# Tuning an antibody interface against ThiS

The target was the thiamine biosynthesis protein ThiS from Sulfolobaceae: MKVTVQLVRENKEIVVELPEKATVKDLLKKIGYRVQGSVVVKDGLPIVEDERLNDGDKVQVFLAASGG

The starting binder was an antibody Fv: VH: EVQLLESGGGLVQPGGSLRLSCAASGFTPGIQRESWVRQAPGKGLEWVSSILSLPGLIYYADSVKGRFTISRDNSKNTLYLQMNSLRAEDTAVYYCARIDWEFGRLIETGFVWGQGTTVTVSS VL: QAVLTQPASLSASPGASASLTCTLRSGINVGHYNIYWYQQKPGSPPQYLLRYKSDSRKQQGSGVPSRFSGSKDASANAGILLISGLQSEDEADYYCMIHHSNKQVFGGGTKLTVL

Modelled complex:
Amino acid sequence: MKVTVQLVRENKEIVVELPEKATVKDLLKKIGYRVQGSVVVKDGLPIVEDERLNDGDKVQVFLAASGG
Amino acid sequence: EVQLLESGGGLVQPGGSLRLSCAASGFTPGIQRESWVRQAPGKGLEWVSSILSLPGLIYYADSVKGRFTISRDNSKNTLYLQMNSLRAEDTAVYYCARIDWEFGRLIETGFVWGQGTTVTVSS
Amino acid sequence: QAVLTQPASLSASPGASASLTCTLRSGINVGHYNIYWYQQKPGSPPQYLLRYKSDSRKQQGSGVPSRFSGSKDASANAGILLISGLQSEDEADYYCMIHHSNKQVFGGGTKLTVL
């Protein structure tokens, strides 16, 4: 499947190819973001790390400022 | 428990302006989606605008884009809707609504509605 | 074509069950969305009932009785609100909602009459 990712801090858009049934966690690992401290937004909502993505999804990704 | 209270409704002529406020009582750390939803007399619910607190994303319905501005004052824990170029079809009860998520696990902790404030746009 | 379609009205007897449907437009897969449900009584604001994405991804609103439950009918591309053990106070308007394309999209609402 293909997911369009807007990297908010980098002001950049990329297309990421993932296995079917891939999750938010799988996306974050693929693009080199930490699972802890990253926020993924879909349809104007934060989505949790184990939520499945779908082909053609568009998401925004950013690292929260205090990161921990 | 978070409670929401709208204010600023009233009677205004077409082309006029009005600013709605939604004061939140209680503090919830995390991420919020705060929204304005309206209901014209005898009609259903219609979403107007939202702000997502992190990273500060703002969304508008096509019917209000360019006329309405959503904003937030964090120090007052208050959401605003500035309504300009008002039309008769903007007549409605305006509710604010809020979804909270905790940091970390991003568990949605609830969905809360205010009591509404009435806007009447009439000559 | 409307994104969400609800029947305008539904009647059921006290003690029976009511099954309220929220059908998504062709091309929007119900399996991909949390379906939010709200109850509204005359003269009152809406009240959050529950959301349902799957049996492992659902939430009951605070104070909402367990006789309210959510599900989906994939073959009909619909979210379902089930109200069992109907009581006279369940007579109200019921709205579904999804977050779609950054918007909160509401159905037209169903008026439930308990007779």

Binder residues carry H: or L: for the heavy or light chain, and target residues have no prefix. Numbering runs sequentially along each chain. All structures and binding outcomes here were computed, not measured.

The site centred on a target loop running through D43, G44, L45, P46 and V48. The heavy chain covered its nonpolar part and the strand residues V39, V41 and F62, while the light chain met L45 and the polar D43, E51 and N54. Each variant was built on and compared with the best design so far, called the reference.

## 1. H:L106->M/L:R57->K

This pair probably left the binder holding the target less tightly. Methionine in CDR-H3 packed against P46 and V48, as leucine had. Lysine in CDR-L2 kept the salt bridge to E51 but lost arginine's packing there, suggesting that charge was only part of what arginine supplied.

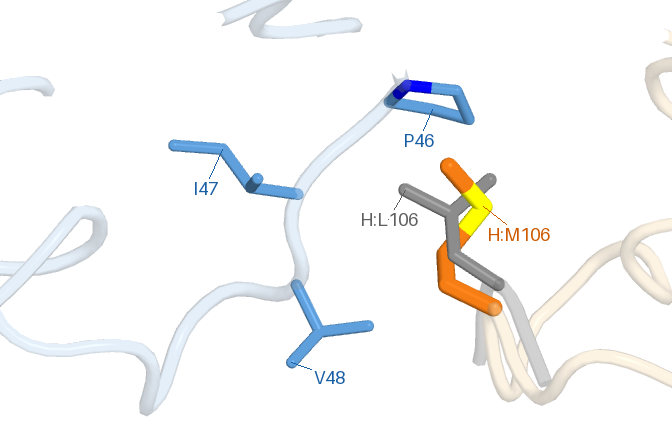
H:L106->M is shown beside P46, I47 and V48, with the old side chain gray, the new one orange and the target blue. Dashes in these pictures mark polar contacts in a single prediction; the discussion ignores those that don't recur across predictions.

## 2. H:I31->L/H:R33->W

With the reference as the baseline, these CDR-H1 mutations sharply lowered predicted affinity. H:I31 had rested on V39 and P46, and H:R33 had hydrogen-bonded to the backbone of D43 and G44. The variant could not be placed reliably on the target, so a poor fit for the bulky tryptophan remained only a guess.

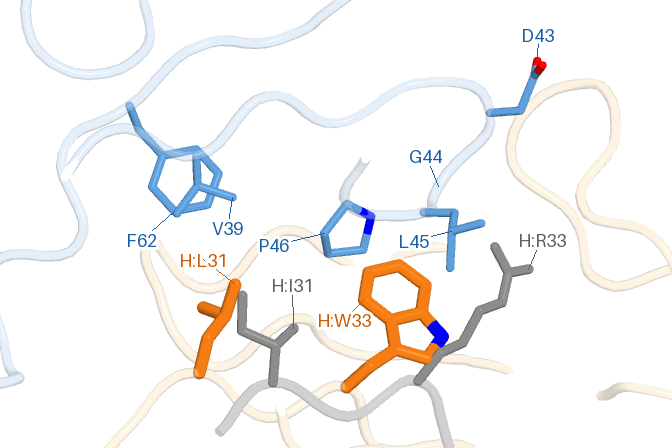
H:I31->L/H:R33->W is shown with V39, F62 and the loop from D43 to P46.

## 3. L:H32->L/L:H100->N

This variant was expected to bind about as avidly as the reference. Leucine in CDR-L1 gave up histidine's hydrogen bond and most of its packing with N54, while position L:100 in CDR-L3 only grazed D43 either way. The bond to N54 therefore seemed dispensable.

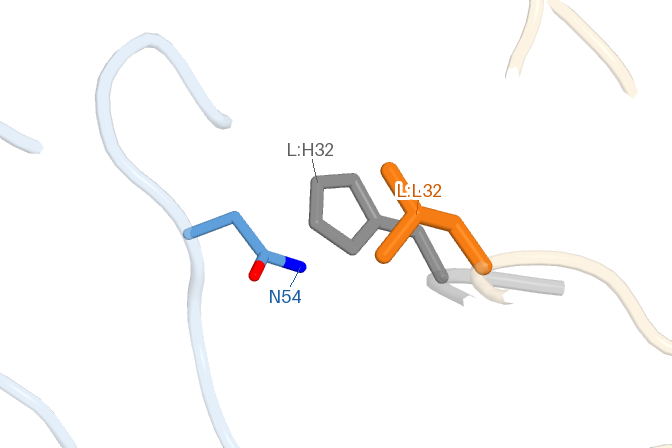
L:H32->L is shown beside N54.

## 4. H:I31->T/H:R33->K/H:Y59->N/L:Y33->T

Relative to the reference, this set was likely very detrimental to binding. H:T31 lost V39 and scarcely reached P46, and H:K33 kept the backbone bond to G44 but not to D43. Replacing the tyrosines removed H:Y59's packing on G44 and L:Y33's faint touch on D43. The binder also shifted: H:L52 gained P46, but H:L54 left F62 and H:L106 left P46. Shrinking several side chains together plausibly undermined the fit.

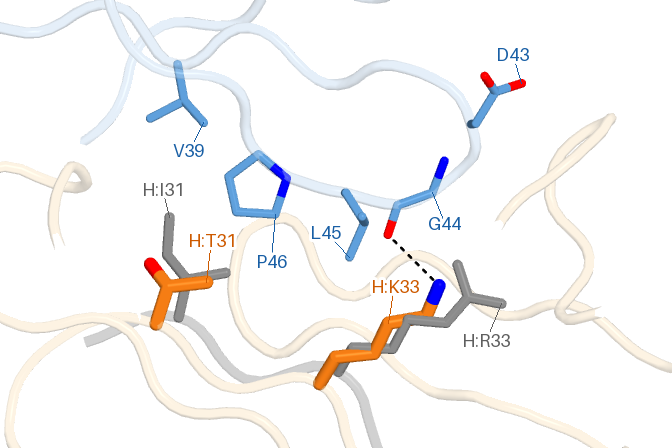
H:I31->T/H:R33->K is shown with V39 and the loop from D43 to P46.

## 5. H:I31->V/H:L52->I/H:L57->K/L:S101->R

After these mutations, the binder likely bound far more loosely. Previously, H:I31 had covered V39 and P46, H:L52 had covered V41, H:L57 had skimmed V41 and Q60, and L:S101 had made a backbone hydrogen bond to D43. No dependable pose emerged to show whether the new positive charges or the subtler changes in shape were responsible.

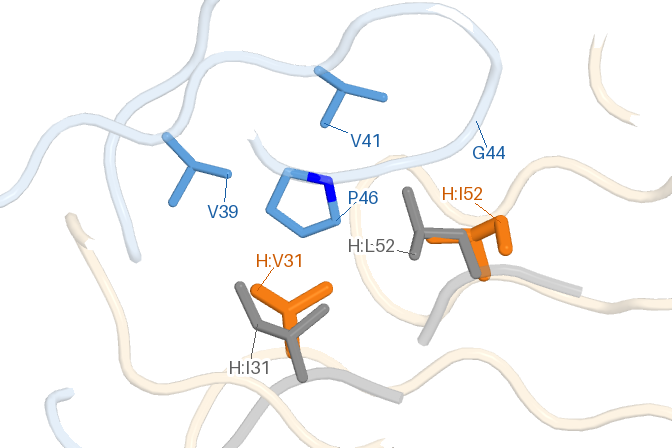
H:I31->V/H:L52->I is shown with V39, V41, G44 and P46.

## 6. H:I31->V/L:H32->L/L:K53->Y/L:N102->A

This combination probably left the binder attached less tightly. The shorter H:V31 kept P46 but lost V39, L:L32 left N54, and the uncharged L:Y53 gave up a CDR-L2 salt bridge to E51. L:A102 still lay against D43 but lost the hydrogen bond to G44, and L:S101 lost its bond to D43. New packing of H:L57 on V41 apparently did not compensate.

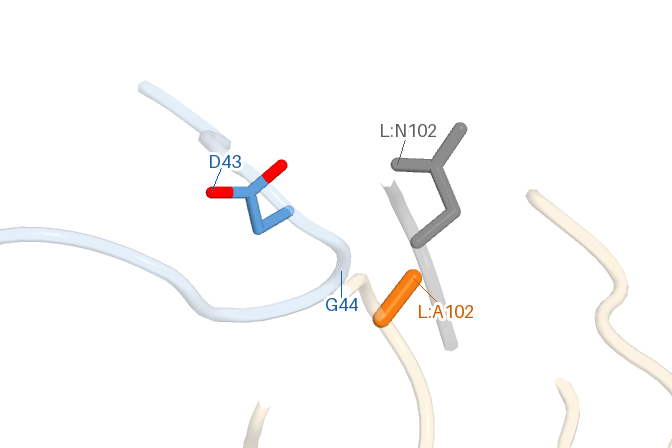
L:N102->A is shown beside D43 and G44.

## 7. H:I31->R/L:H32->A/L:H99->F/L:H100->K

Against the reference, these mutations lowered predicted affinity. H:R31 lay against A64 instead of V39 and P46, and L:A32 no longer reached N54. In CDR-L3, L:F99 preserved the packing on L45 and L:K100 stayed at the fringe of D43. Although H:L52 gained G44, losing isoleucine's hydrophobic contacts may have mattered more.

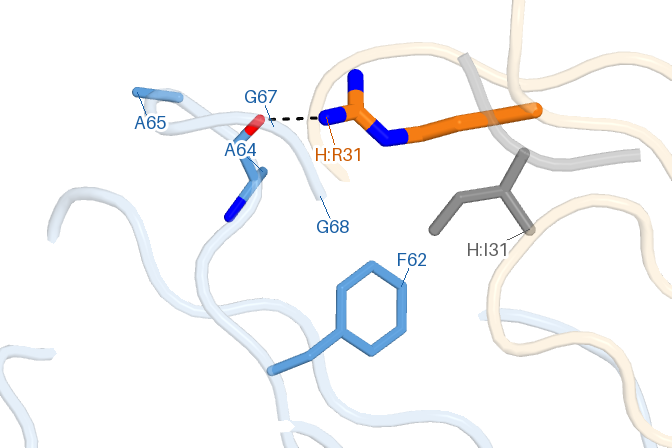
H:I31->R is shown near F62, A64 and A65, with the old binder laid onto the new pose.

## 8. H:P55->I/H:W101->I

This variant was expected to bind less avidly than the reference. In CDR-H2, proline's packing on F62 gave way to glancing contacts with V39, V41 and F62. In CDR-H3, isoleucine held only P46, where tryptophan's broad ring had also covered L45. H:L54 lost F62 and H:L106 lost P46, and these losses seemingly outweighed new packing on G44 and V41.

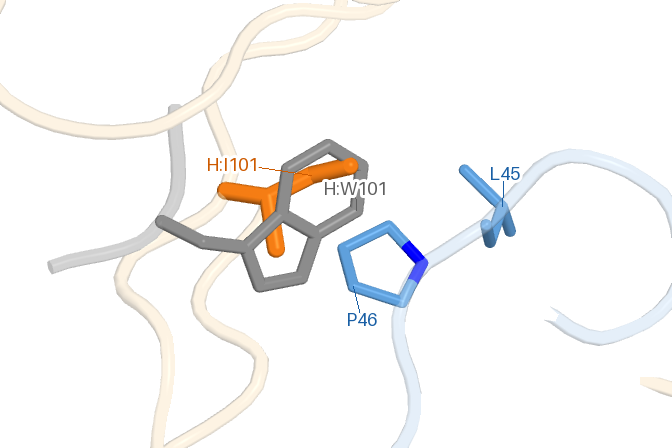
H:W101->I is shown beside L45 and P46.

## 9. H:W101->F/L:N34->Y

Relative to the reference, this pair was likely beneficial for binding. Phenylalanine covered both L45 and P46, suggesting that a smaller aromatic ring sufficed. Tyrosine in CDR-L1 just reached E51, where asparagine had made no stable contact. These small differences did not clearly explain the gain.

Both mutations were carried forward. In this new reference, H:P55 also reached V8, L:R57 also engaged D50, and H:L106 lay on V39 and P46.

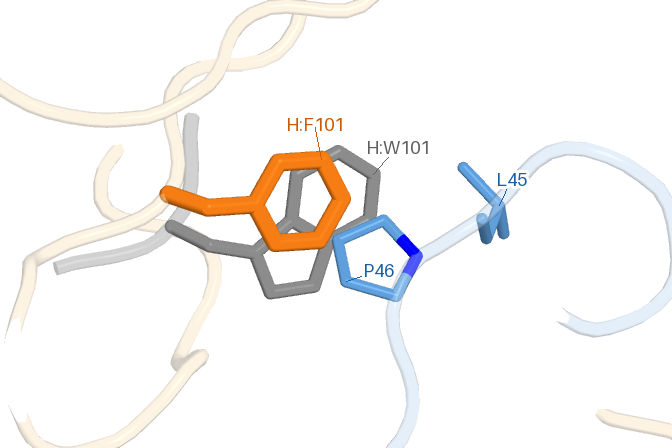
H:W101->F is shown beside L45 and P46.

## 10. H:F101->L/H:R105->S/L:R57->Q/L:S101->D

After these mutations, the binder likely bound much more loosely. H:L101 kept P46 but lost L45. L:Q57 hydrogen-bonded to E51 and leaned on R52, but lacked arginine's salt bridges to D50 and E51. H:S105 exchanged a faint contact with E49 for one with V48, and L:D101 kept the backbone bond to D43 while bringing a like charge near it. Despite some new contacts elsewhere, the missing ring and poorer charge match were plausible causes.

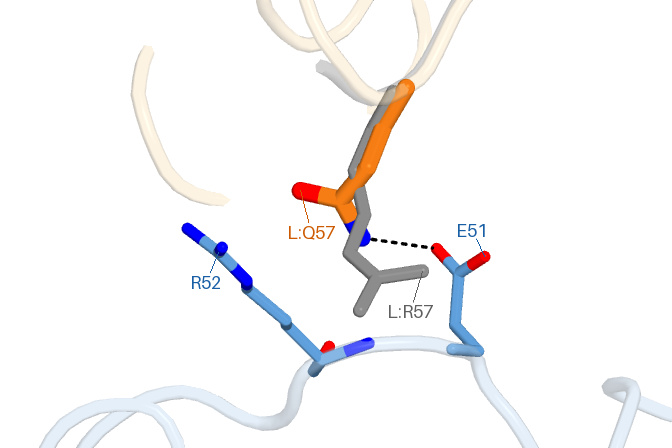
L:R57->Q is shown beside E51 and R52, with the old binder laid onto the new pose.

## 11. H:R33->I/H:L52->Y/H:F101->M/L:N102->P

This set probably left the binder holding on far less tightly. H:I33 and L:P102 both lost hydrogen bonds to the G44 backbone, and H:Y52 supplied one but abandoned V41. L45 lost its packing from both H:R33 and H:F101. Contacts appeared elsewhere with F62, A64 and V48, while H:P55 left V8 and H:Y59 left G44. The grip on the central loop seemed to have suffered.

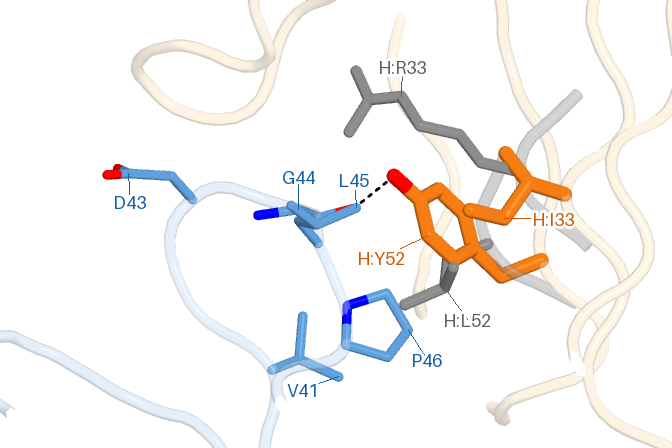
H:R33->I/H:L52->Y is shown with V41 and the loop from D43 to P46.

## 12. H:L57->H/H:R105->N/L:Y34->N/L:H99->W

With the reference as the baseline, these mutations greatly lowered predicted affinity. Yet H:H57 packed against V41 and F62 and hydrogen-bonded to Q60, where leucine had made only slight contact. Meanwhile, H:P55 lost V8 and F62, and L:N34 lost tyrosine's light touch on E51. H:N105 stayed peripheral and L:W99 remained on L45. The contacts did not fully explain so large a drop.

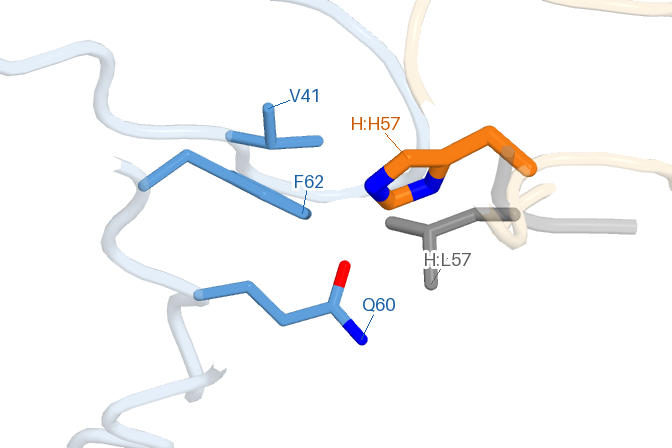
H:L57->H is shown with V41, Q60 and F62.

## 13. H:I31->W/H:R33->I/L:R57->N/L:S101->N

This variant was expected to bind less avidly than the reference. H:W31 kept V39, and L:N101 kept the backbone bond to D43. H:I33 traded G44 and L45 for P46, while L:N57 offered a hydrogen bond to E51 in place of arginine's salt bridges. H:P55 lost V8 and F62, and H:F101 lost L45, though other residues picked up F62, Q60 and L45. Weaker charge pairing may again have contributed.

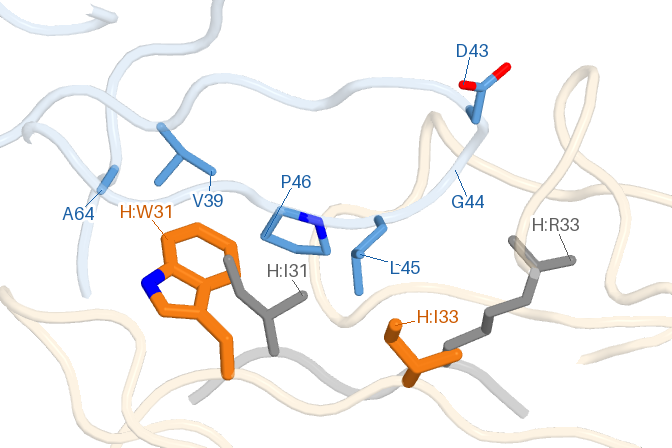
H:I31->W/H:R33->I is shown with V39, A64 and the loop from D43 to P46.

## 14. H:P55->L/L:K53->Y

Relative to the reference, this pair was likely detrimental to binding. H:L55 kept F62 but lost V8, and H:L57 replaced H:L54 against F62. L:Y53 merely brushed N54, and E51 lost its salt bridges to both L:K53 and the unchanged L:R57. As in variant 6, removing the lysine may have left this acidic patch poorly matched.

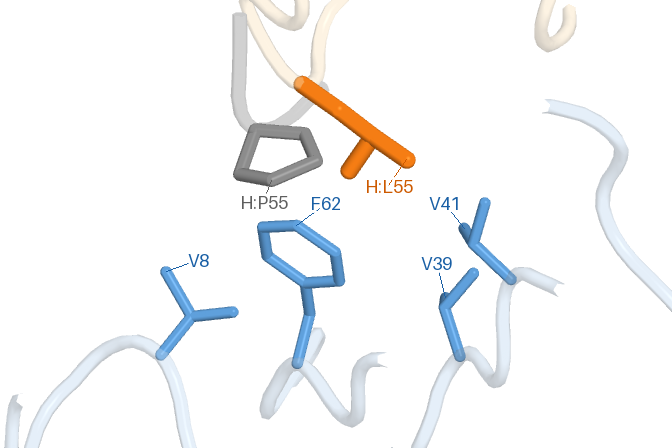
H:P55->L is shown with V8, V39, V41 and F62.

## 15. H:L54->I/H:P55->G/L:H99->F/L:N102->S

After these mutations, the binder likely bound about as before. Glycine surrendered V8 and most contact with F62, but H:I54 covered V39 as well as F62, and H:L57 gained F62. L:F99 stayed on L45, L:S102 swapped the bond to G44 for a backbone bond to D43, and L:Y34 settled against E51. Neighbours apparently made up for the missing proline, and the reference was retained.

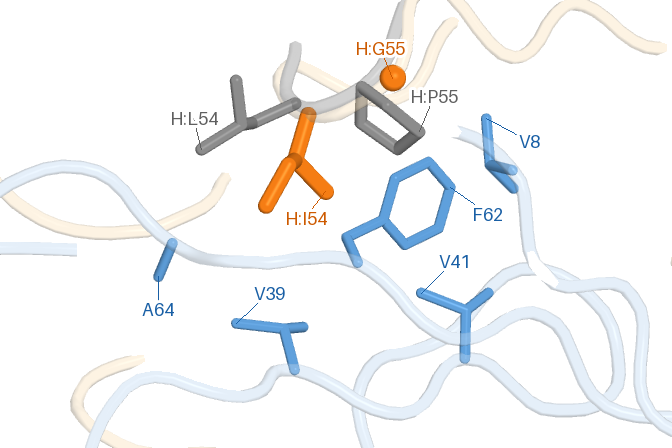
H:L54->I/H:P55->G is shown with V8, V39, V41, F62 and A64.

## 16. H:R33->S/H:R105->S/H:L106->Y/L:H99->F

This set probably left the binder holding the target more tightly. H:Y106 spread across P46, I47 and V48, where leucine had met V39 and P46. L:F99 added D43 to its contact with L45, H:L57 settled onto V41 and Q60, and H:S105 only grazed V48.

H:S33 made no stable contact, giving up G44 and L45. L:N102 also lost D43 and G44, and L:R57 lost its bond to the D50 backbone. Broader packing seemed to outweigh the lost hydrogen bonds, though no single mutation could be credited. All four entered the new reference.

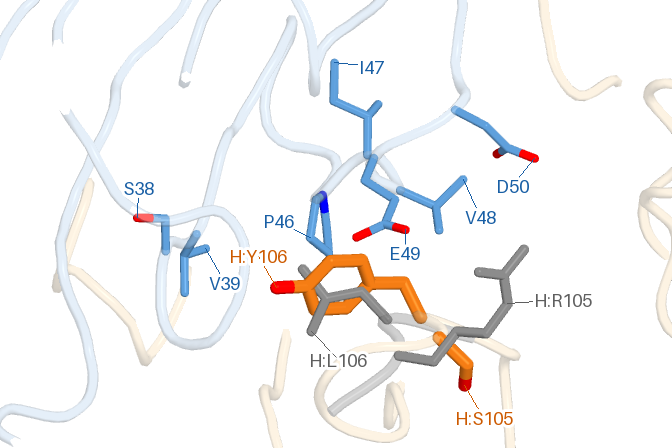
H:R105->S/H:L106->Y is shown with S38, V39 and the loop from P46 to D50.

## 17. H:S33->R/H:Y106->V

Against the new reference, this pair sharply lowered predicted affinity. The restored arginine bonded to the G44 backbone again, and L:N102 recovered D43 and G44. Valine, however, reached only V48, losing P46 and I47, while H:P55 left V8 and L:F99 left D43. This suggested that tyrosine's coverage mattered more than the recovered bonds, although the mutations were not tested separately.

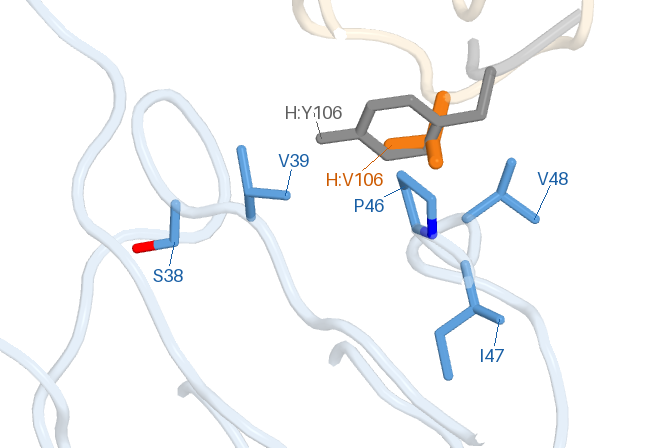
H:Y106->V is shown with S38, V39, P46, I47 and V48.

## 18. H:L54->I/L:H100->R

This variant was expected to bind about as avidly as the reference and was not kept. Isoleucine rested on F62 as leucine had, and arginine, like histidine, hardly met D43. L:N102 regained its bond to G44 without evident benefit.

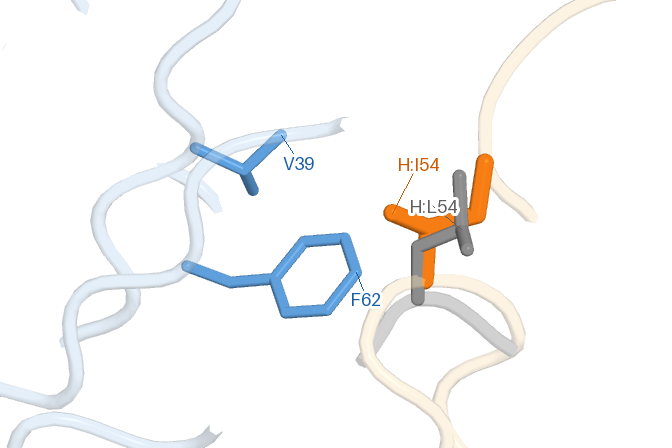
H:L54->I is shown beside V39 and F62.

## The final design

The best design was variant 16, predicted to bind far better than the start. It carried H:W101->F/L:N34->Y from variant 9, together with H:R33->S/H:R105->S/H:L106->Y/L:H99->F. Its interface was modelled with moderate confidence.

Its sequence was: VH: EVQLLESGGGLVQPGGSLRLSCAASGFTPGIQSESWVRQAPGKGLEWVSSILSLPGLIYYADSVKGRFTISRDNSKNTLYLQMNSLRAEDTAVYYCARIDFEFGSYIETGFVWGQGTTVTVSS VL: QAVLTQPASLSASPGASASLTCTLRSGINVGHYYIYWYQQKPGSPPQYLLRYKSDSRKQQGSGVPSRFSGSKDASANAGILLISGLQSEDEADYYCMIFHSNKQVFGGGTKLTVL

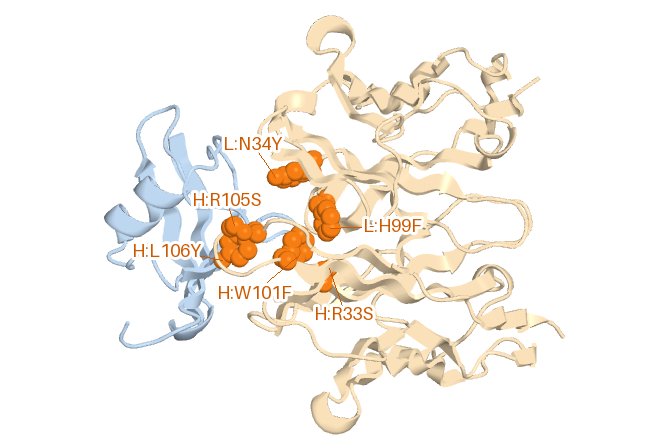
The final complex is shown with the target pale blue, the binder pale orange and the side chains that differ from the start as orange spheres.

## What this target wants from a binder

The predictions favored aromatic side chains over the loop from L45 to V48: phenylalanine at H:101 and tyrosine at H:106, accompanied by phenylalanine at L:99 and tyrosine at L:34. Every nonaromatic replacement at H:101 lost L45. On the strands, they favored hydrophobic cover, with H:I31 on V39, H:L52 and H:L57 on V41, and H:L54 and H:P55 on F62. At the acidic E51, they favored the positive pair L:K53 and L:R57.

Hydrogen bonds to G44 and N54 appeared more expendable, and positions H:54 and L:100 tolerated some change. The changes to avoid were those seen only alongside weaker predicted binding, notably replacing H:I31, H:L52 or L:S101, removing the ring at H:101, putting valine at H:106, and neutralizing either partner of E51. Because mutations always came in groups, these preferences were inferences from combinations.